# Variants of a minibinder against KEOPS subunit Pcc1

Target, the KEOPS complex subunit Pcc1 from Methanococcales: MRVKYRMRIPGDEVVYRSLKVDDVDEGLVIETSYQKKYNMLELYVETDSIGSLKNVLNDYFKNYEMSLKILKLVRERYKGDSQ

Starting minibinder, 82 residues: SPIEIEVNDPPAGIILVLMLLKVMSGELAKEIAKSMLRTLLEQTKGNPKANEIVKKLLEKLENGEDIDADAAVKEAERRLSQ

Structure prediction before any mutation:
């Protein structure tokens, strides 16, 4: 059975570029698109197994969180340093 | 724009939310998870076992209770896997 899911999560163009991976492996489809007007990301995944899904999502969400933390750190450093 | 989730298999949707909570921390992760669980609550109406799991997870998050994501993933996999 192929598992298919689609989700929309908050993210800007910087987060999108950190996550933009059109990675097609055996039985796995991952597509990330960016909705600039709303600052939302749309993730589509299609896979053959729950195990593959877990590994992919683990890496995807780690990258998503890291991107958000890096972006927050950069914005706070400039905000605190510049005026 | 609302955070949304759509899955053809409700157990996969539950695993997705739990993986998000396992990997991410902070209030944004909790808000994303709550929004996804609210959507899954509607999508799981035809699956009483999954619906009950979604209800319990949503209640915990809404009450500010911590979820042991590692334990919850293992339990969900056991109950919902083929």
């Amino acid at each position: 059975m192929r598992v298919k899911y689609r989700m929309r999560i908050p993210g800007d163009e910087v987060v999108y570029r950190s996550l933009k991976v059109d990675d097609v492996d055996e039985g796995l489809v991952i597509e990330t698109s960016y909705q600039k007007k709303y600052n939302m990301l749309e993730l589509y995944v299609e896979t053959d197994s729950i195990g593959s899904l877990k590994n992919v999502l683990n890496d995807y969400f780690k990258n998503y969180e890291m991107s958000l933390k890096i972006l927050k750190l950069v914005r706070e450093r400039y905000k605190g340093d510049s005026q | 724009s609302p955070i949304e989730i759509e899955v053809n298999d409700p157990p996969a949707g539950i695993i997705l939310v739990l993986m998000l909570l396992k990997v991410m921390s902070g209030e944004l992760a909790k808000e994303i998870a709550k929004s996804m669980l609210r959507t899954l609550l509607e999508q799981t109406k035809g699956n009483p076992k999954a619906n009950e799991i979604v209800k319990k997870l949503l209640e915990k998050l809404e009450n500010g209770e911590d979820i042991d994501a590692d334990a919850a993933v293992k339990e969900a996999e056991r109950r919902l896997s083929q």

The site had two parts. A target strand carrying K4, Y5, R6, M7 and R8 paired with the binder's first strand through backbone hydrogen bonds. Beside it, a helical target surface including K54, L57, N58, F61, Y64 and E65 met the binder's first helix and the following loop.

None of these binders was made or assayed; all structures and binding effects were predicted. Each round edited the running best, initially the starting design.

## Round 1: N8->D and M19->R

With N8->D and M19->R, the binder was predicted to bind worse, and both edits were dropped. Loop residue N8 had hydrogen-bonded to the backbone of target R2 and K4, while M19, in the first helix, had rested against target N58 and F61. The variant could not be placed reliably, so either new charge might have been responsible.

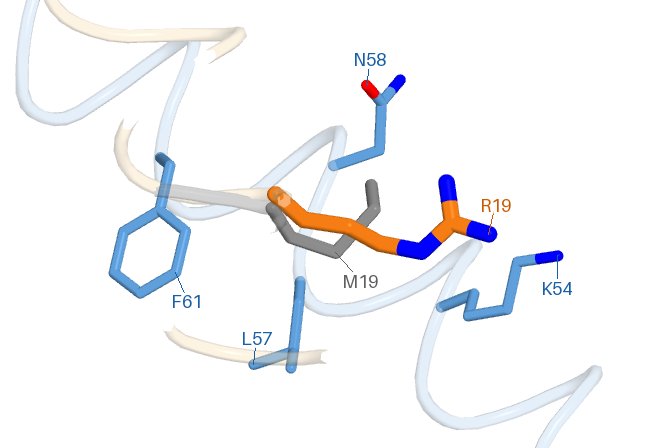
M19->R overlaid on the earlier pose near target K54, L57, N58 and F61, with the old side chain gray, the new one orange and target residues blue. Dashes in these pictures mark polar contacts in a single prediction; some don't hold up in repeat predictions, and the text doesn't count them.

## Round 2: V23->Y

The V23->Y variant was predicted to bind worse and was set aside. V23, at the end of the first helix, had sat among target N58, F61 and K62. No dependable pose emerged for the variant, but tyrosine was plausibly too bulky for a space that accommodated valine.

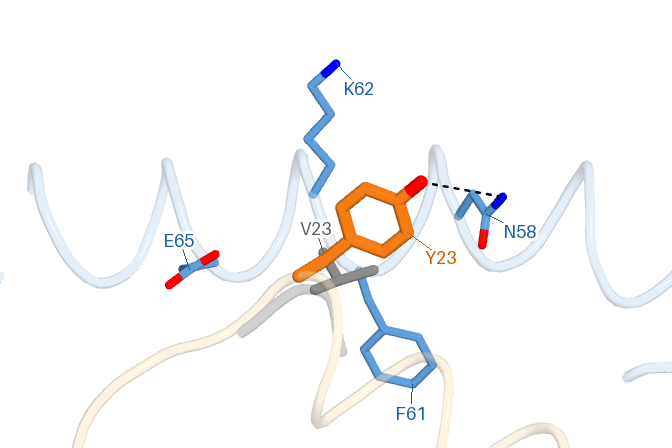
V23->Y beside target N58, F61, K62 and E65.

## Round 3: I3->Q and M19->S

Combining I3->Q with M19->S made predicted binding worse, so neither was kept. Loop residue I3 had touched target P10, and binder M19 had covered target N58 and F61. Both edits exchanged nonpolar surface for polar groups, a possible cause, although the new pose was uncertain and their effects could not be separated.

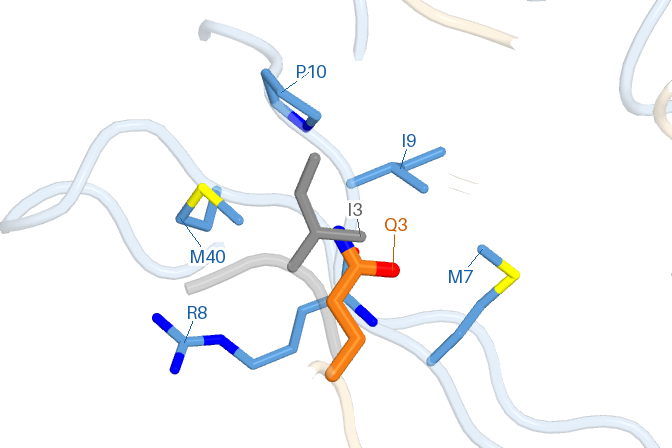
I3->Q near target M7, R8, I9, P10 and M40.

## Round 4: E6->Q and D9->E

After E6->Q and D9->E, the design was predicted to bind about as well, and the running best stood. Binder Q6 preserved the backbone hydrogen bond to target R6, and loop residue E9 touched target M1 as D9 had. Binder E4 added contact with target R8. Strand pairing uses main-chain atoms, which probably explained the tolerance at position 6.

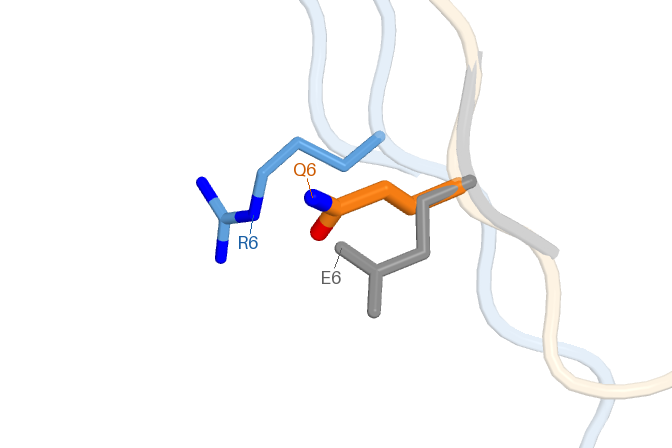
E6->Q opposite target R6.

## Round 5: M24->R

The single edit M24->R gave a design predicted to bind far worse, and it was discarded. M24, in the loop after the first helix, had lain against target Y64 and E65. Arginine might in principle pair with that glutamate, yet no reliable complex was obtained. The position appeared to favor an uncharged side chain against the aromatic ring.

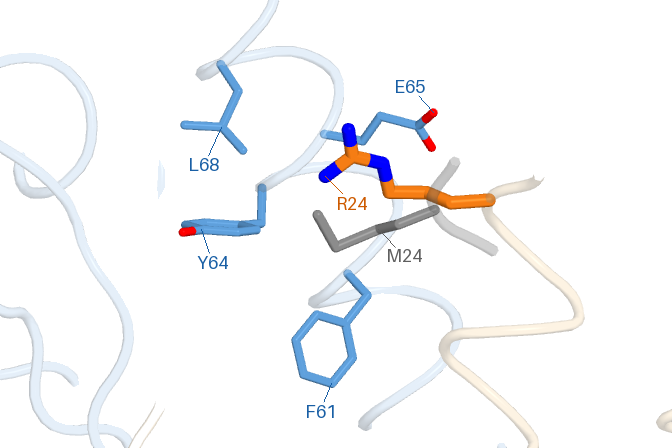
M24->R among target F61, Y64, E65 and L68.

## Round 6: E6->R and M19->W

Predicted binding was little changed by E6->R and M19->W, which were not adopted. The binder's new arginine kept the backbone bond to target R6. Binder W19 traded contact with target F61 for K54 and hydrogen-bonded to target N58, while binder L16 lost contact with target L57. These gains and losses may have offset each other.

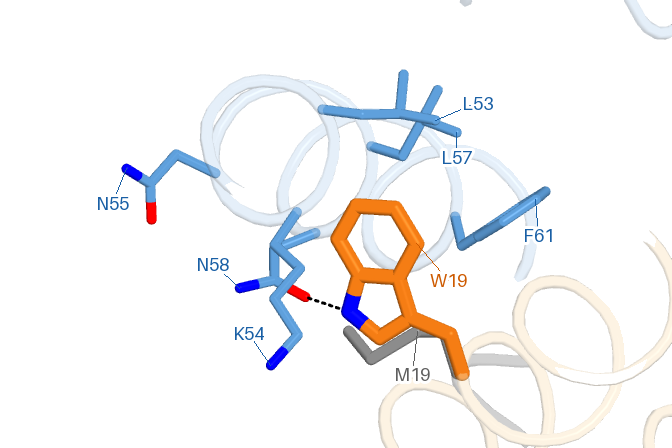
M19->W with target K54, L57, N58 and F61.

## Round 7: L20->M

The L20->M variant was predicted to bind about the same, leaving the running best in place. Methionine met target F61 from the first helix just as leucine had, although binder M19 lost contact with target N58. Either nonpolar side chain seemed adequate against the ring.

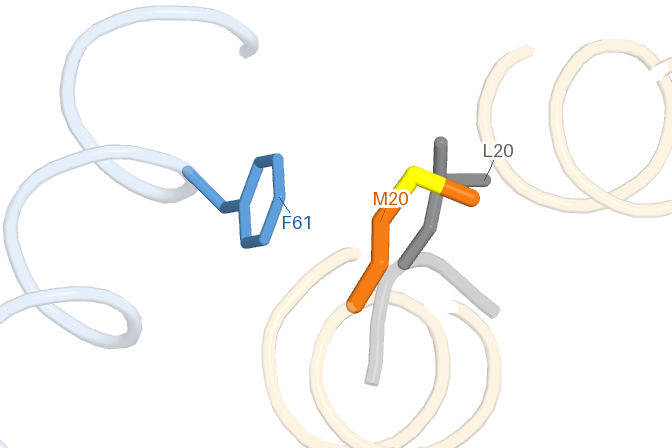
L20->M against target F61.

## Round 8: N8->L and E77->V

A design carrying N8->L and E77->V was predicted to bind worse and was not retained. Leucine lacked the amide that binder N8 had offered to the target backbone, and valine could not replace the salt bridge from E77, in the fourth helix, to target K54. Without a trustworthy pose or separate edits, this round implicated neither loss individually.

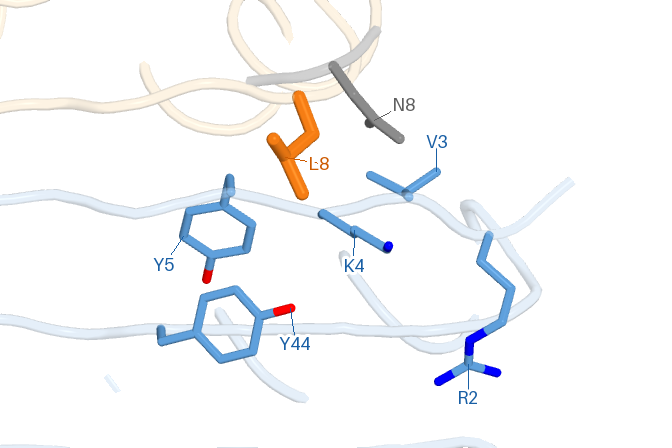
N8->L overlaid on the earlier pose near target R2, V3, K4, Y5 and Y44.

## Round 9: M24->K and L28->V

Together, M24->K and L28->V led to worse predicted binding and were dropped. Binder M24 had contacted target Y64 and E65, whereas L28, in the second helix, had only grazed target P10, Y64 and L68. The variant's placement was unresolved. A positive charge at position 24 was again suspect, though the smaller residue at 28 may have contributed.

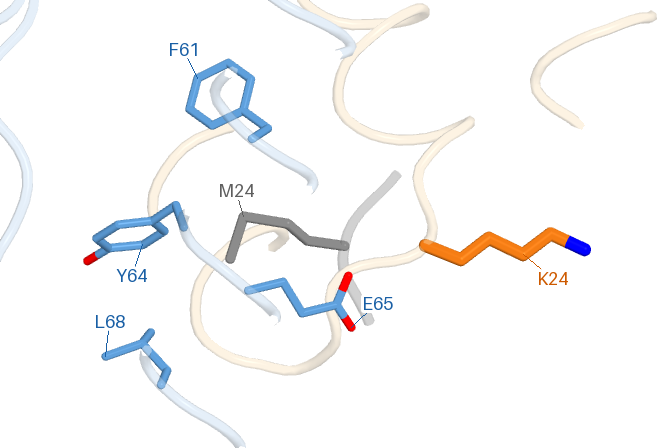
M24->K beside target F61, Y64, E65 and L68.

## Round 10: S1->D and E77->Q

The binder with S1->D and E77->Q was predicted to bind worse, so the running best remained. N-terminal S1 had hydrogen-bonded to target R8 and touched target Y38. Neutral glutamine could not reproduce the salt bridge from binder E77 to target K54, a loss shared with round 8. That explanation stayed tentative, given the accompanying edit and an uncertain pose.

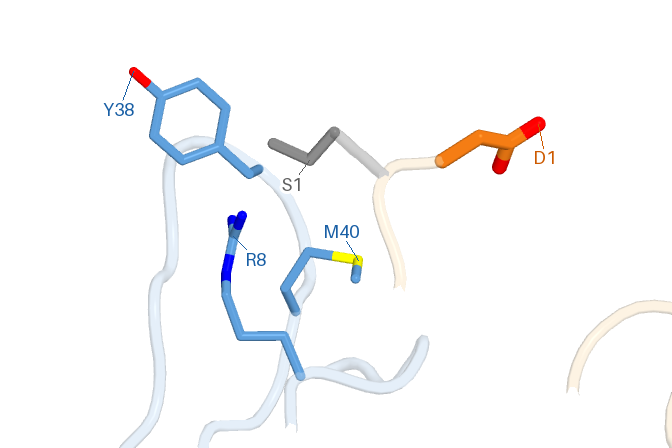
S1->D overlaid on the earlier pose near target R8, Y38 and M40.

## Round 11: M24->R and S25->N

Pairing M24->R with S25->N made predicted binding far worse, and the pair was rejected. In this binder loop, M24 had leaned on target Y64 and E65, and S25 had hydrogen-bonded to that glutamate through both backbone and side chain. No convincing pose was found. Because M24->R alone had caused a large decline, the effect of S25->N remained unknown.

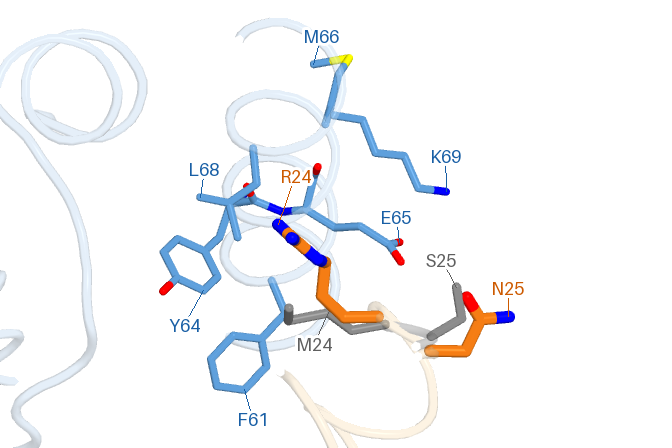
M24->R and S25->N overlaid on the earlier pose near target F61, Y64, E65 and L68.

## Round 12: N8->W and D9->L

With N8->W and D9->L, the design was predicted to bind worse and was abandoned. Binder N8 had engaged target R2, V3 and K4, and binder D9 had touched target M1. Two large hydrophobic residues may have suited this polar loop poorly, but the modelled complex was too uncertain to show how.

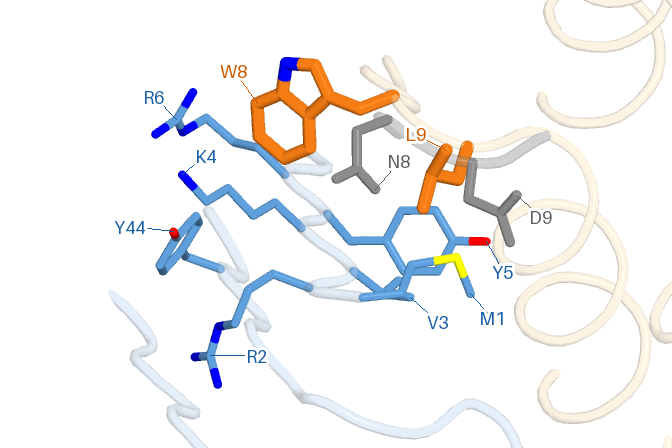
N8->W and D9->L along target M1 through R6, with Y44.

## Round 13: N8->D and M24->A

The edits N8->D and M24->A worsened predicted binding and were not carried forward. Aspartate lacked the side-chain donor that binder N8 had presented to the target backbone, and alanine removed most of the surface facing target Y64 and E65. Either could have mattered, and no secure pose distinguished them.

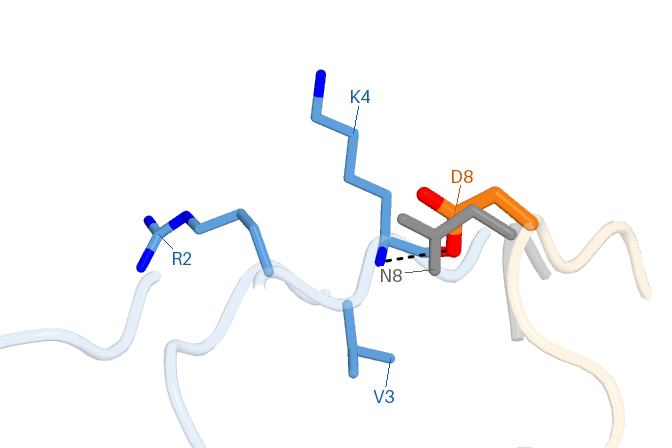
N8->D next to target R2, V3 and K4.

## Round 14: I3->P and P11->K

The variant with I3->P and P11->K was predicted to bind better and became the running best. Binder P3 retained the contact with target P10. In the first helix, P11 had made no consistent target contact, whereas K11 reached target I50, presumably through the nonpolar stem of lysine. Binder E4 also gained contact with target R8. The added reach may have helped, but neither edit was tried alone.

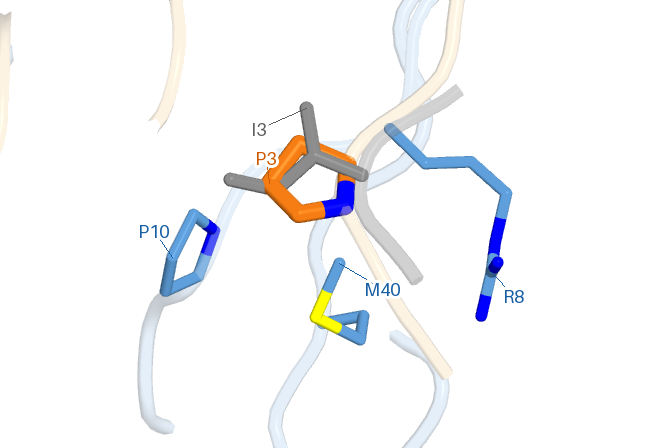
I3->P near target R8, P10 and M40.

## Round 15: I5->V

Adding I5->V produced a design predicted to bind better, and the edit was kept. Strand residue I5 had only brushed target R6 and M7, while V5 settled against M7. Binder E6 also formed a salt bridge with target R6. Valine suits a strand as isoleucine does, and its smaller size probably allowed a closer fit.

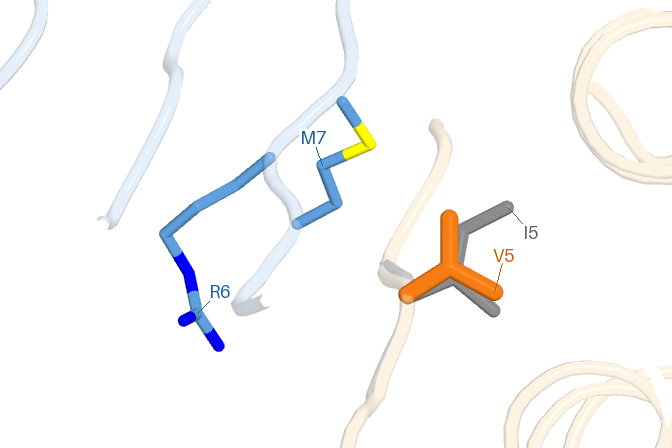
I5->V beside target R6 and M7.

## Round 16: E4->T and L16->G

With E4->T and L16->G, the binder was predicted to bind far better, and both edits entered the running best. Strand residue T4 kept the backbone bond to target R8 but gave up E4's salt bridges to target R6 and R8. In the first helix, L16 had pressed against target Y5, M7, L57 and F61, whereas G16 made only marginal contact.

Elsewhere, binder V5 gained contact with target Y5, and binder I32 with target Y64. Binder E6 lost its salt bridge to target R6, and binder M19 its contact with target L57. The contacts alone did not explain so large a gain. Removing the leucine may have relieved crowding, or threonine may have steadied the strand.

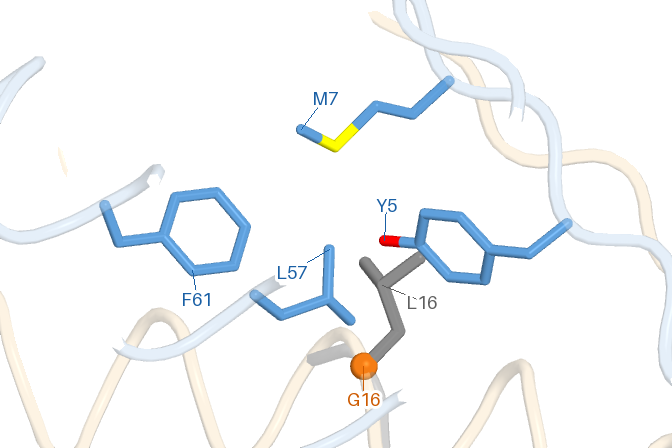
L16->G facing target Y5, M7, L57 and F61.

## Round 17: N8->V

The N8->V variant was predicted to bind about as well as the running best and was not adopted. Binder V8 still touched target K4 but lost the hydrogen bonds to target R2 and K4. Those bonds seemed dispensable in this design, which cautioned against blaming position 8 alone for the earlier paired results.

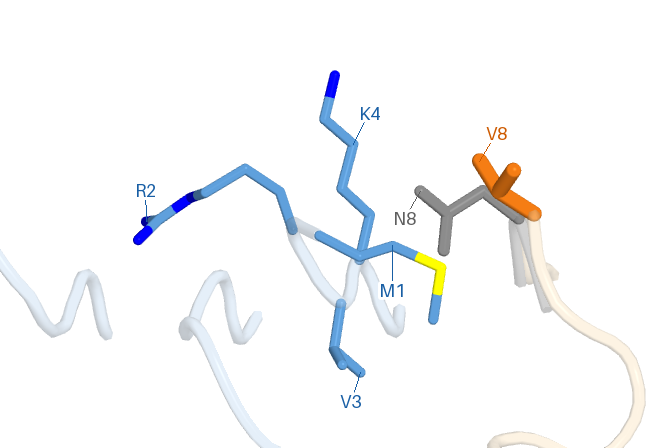
N8->V near target M1, R2, V3 and K4.

## Round 18: D9->N and M19->Q

Introducing D9->N and M19->Q left predicted binding roughly level, and neither was kept. Binder residue 9 only skimmed target I50 before and after. Binder Q19 made just faint contact with target K54, N58 and F61, where M19 had fitted closely, suggesting that tight packing there was not essential.

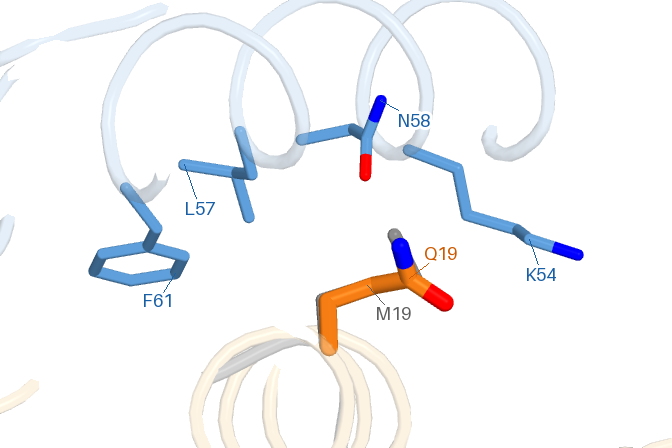
M19->Q with target K54, L57, N58 and F61.

## Round 19: L20->V

After L20->V, the design was predicted to bind much as before, so the running best stood. Binder V20 still reached target F61. Binder M19 shifted from target K54 to L57, and binder V5 lost contact with target M7. Position 20 again appeared tolerant of another nonpolar residue.

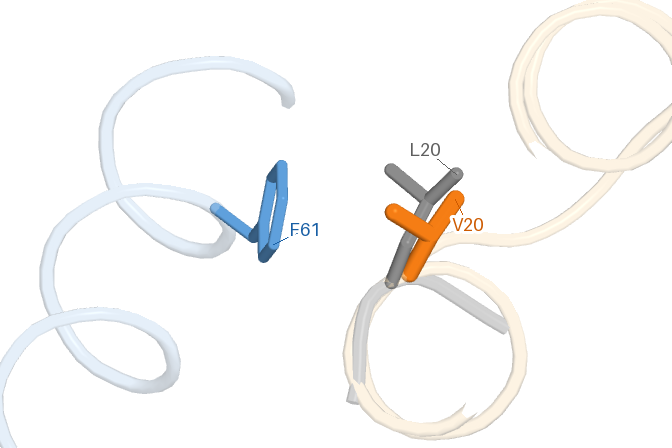
L20->V against target F61.

## The final design

The overall best came from round 16 and was predicted to bind far better than the start, with a confidently modelled interface. It carried I3->P, E4->T, I5->V, P11->K and L16->G.

Final sequence: SPPTVEVNDPKAGIIGVLMLLKVMSGELAKEIAKSMLRTLLEQTKGNPKANEIVKKLLEKLENGEDIDADAAVKEAERRLSQ

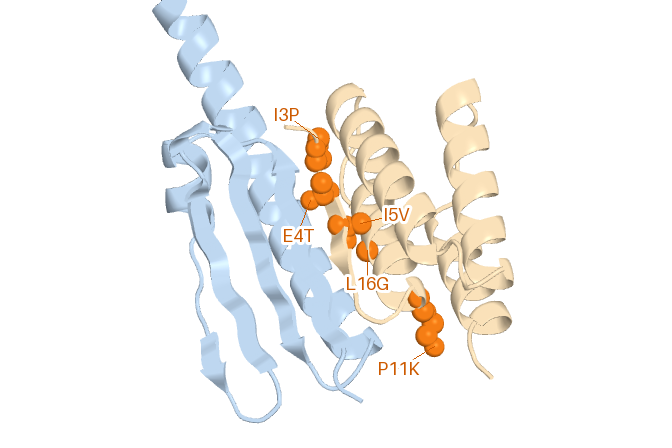
The whole final complex, with the target pale blue, the binder pale orange and side chains that differ from the start as orange spheres.

## What the predictions favored against Pcc1

Along the target strand, the predictions favored backbone pairing from binder positions 4 and 6 to target R8 and R6, with a compact valine at 5 against target Y5 and M7. Salt bridges to those arginines appeared unnecessary. Binder V7, I32 and M36 added nonpolar contact but were never varied.

Against the helical surface, the favored binder had valine at 23, methionine at 24 against target F61, Y64 and E65, and a nonpolar residue at 20. Glycine at 16 was favored together with threonine at 4, as was lysine at 11 with proline at 3. Glutamate at 77, opposite target K54, seemed worth retaining, although the evidence came only from paired edits.

The clearest features to avoid were a positive charge at binder position 24, especially arginine, and a bulky tyrosine at 23. Position 19 tolerated tryptophan and glutamine, while arginine or serine there, like large hydrophobic residues at both 8 and 9, appeared only in paired edits predicted to bind worse.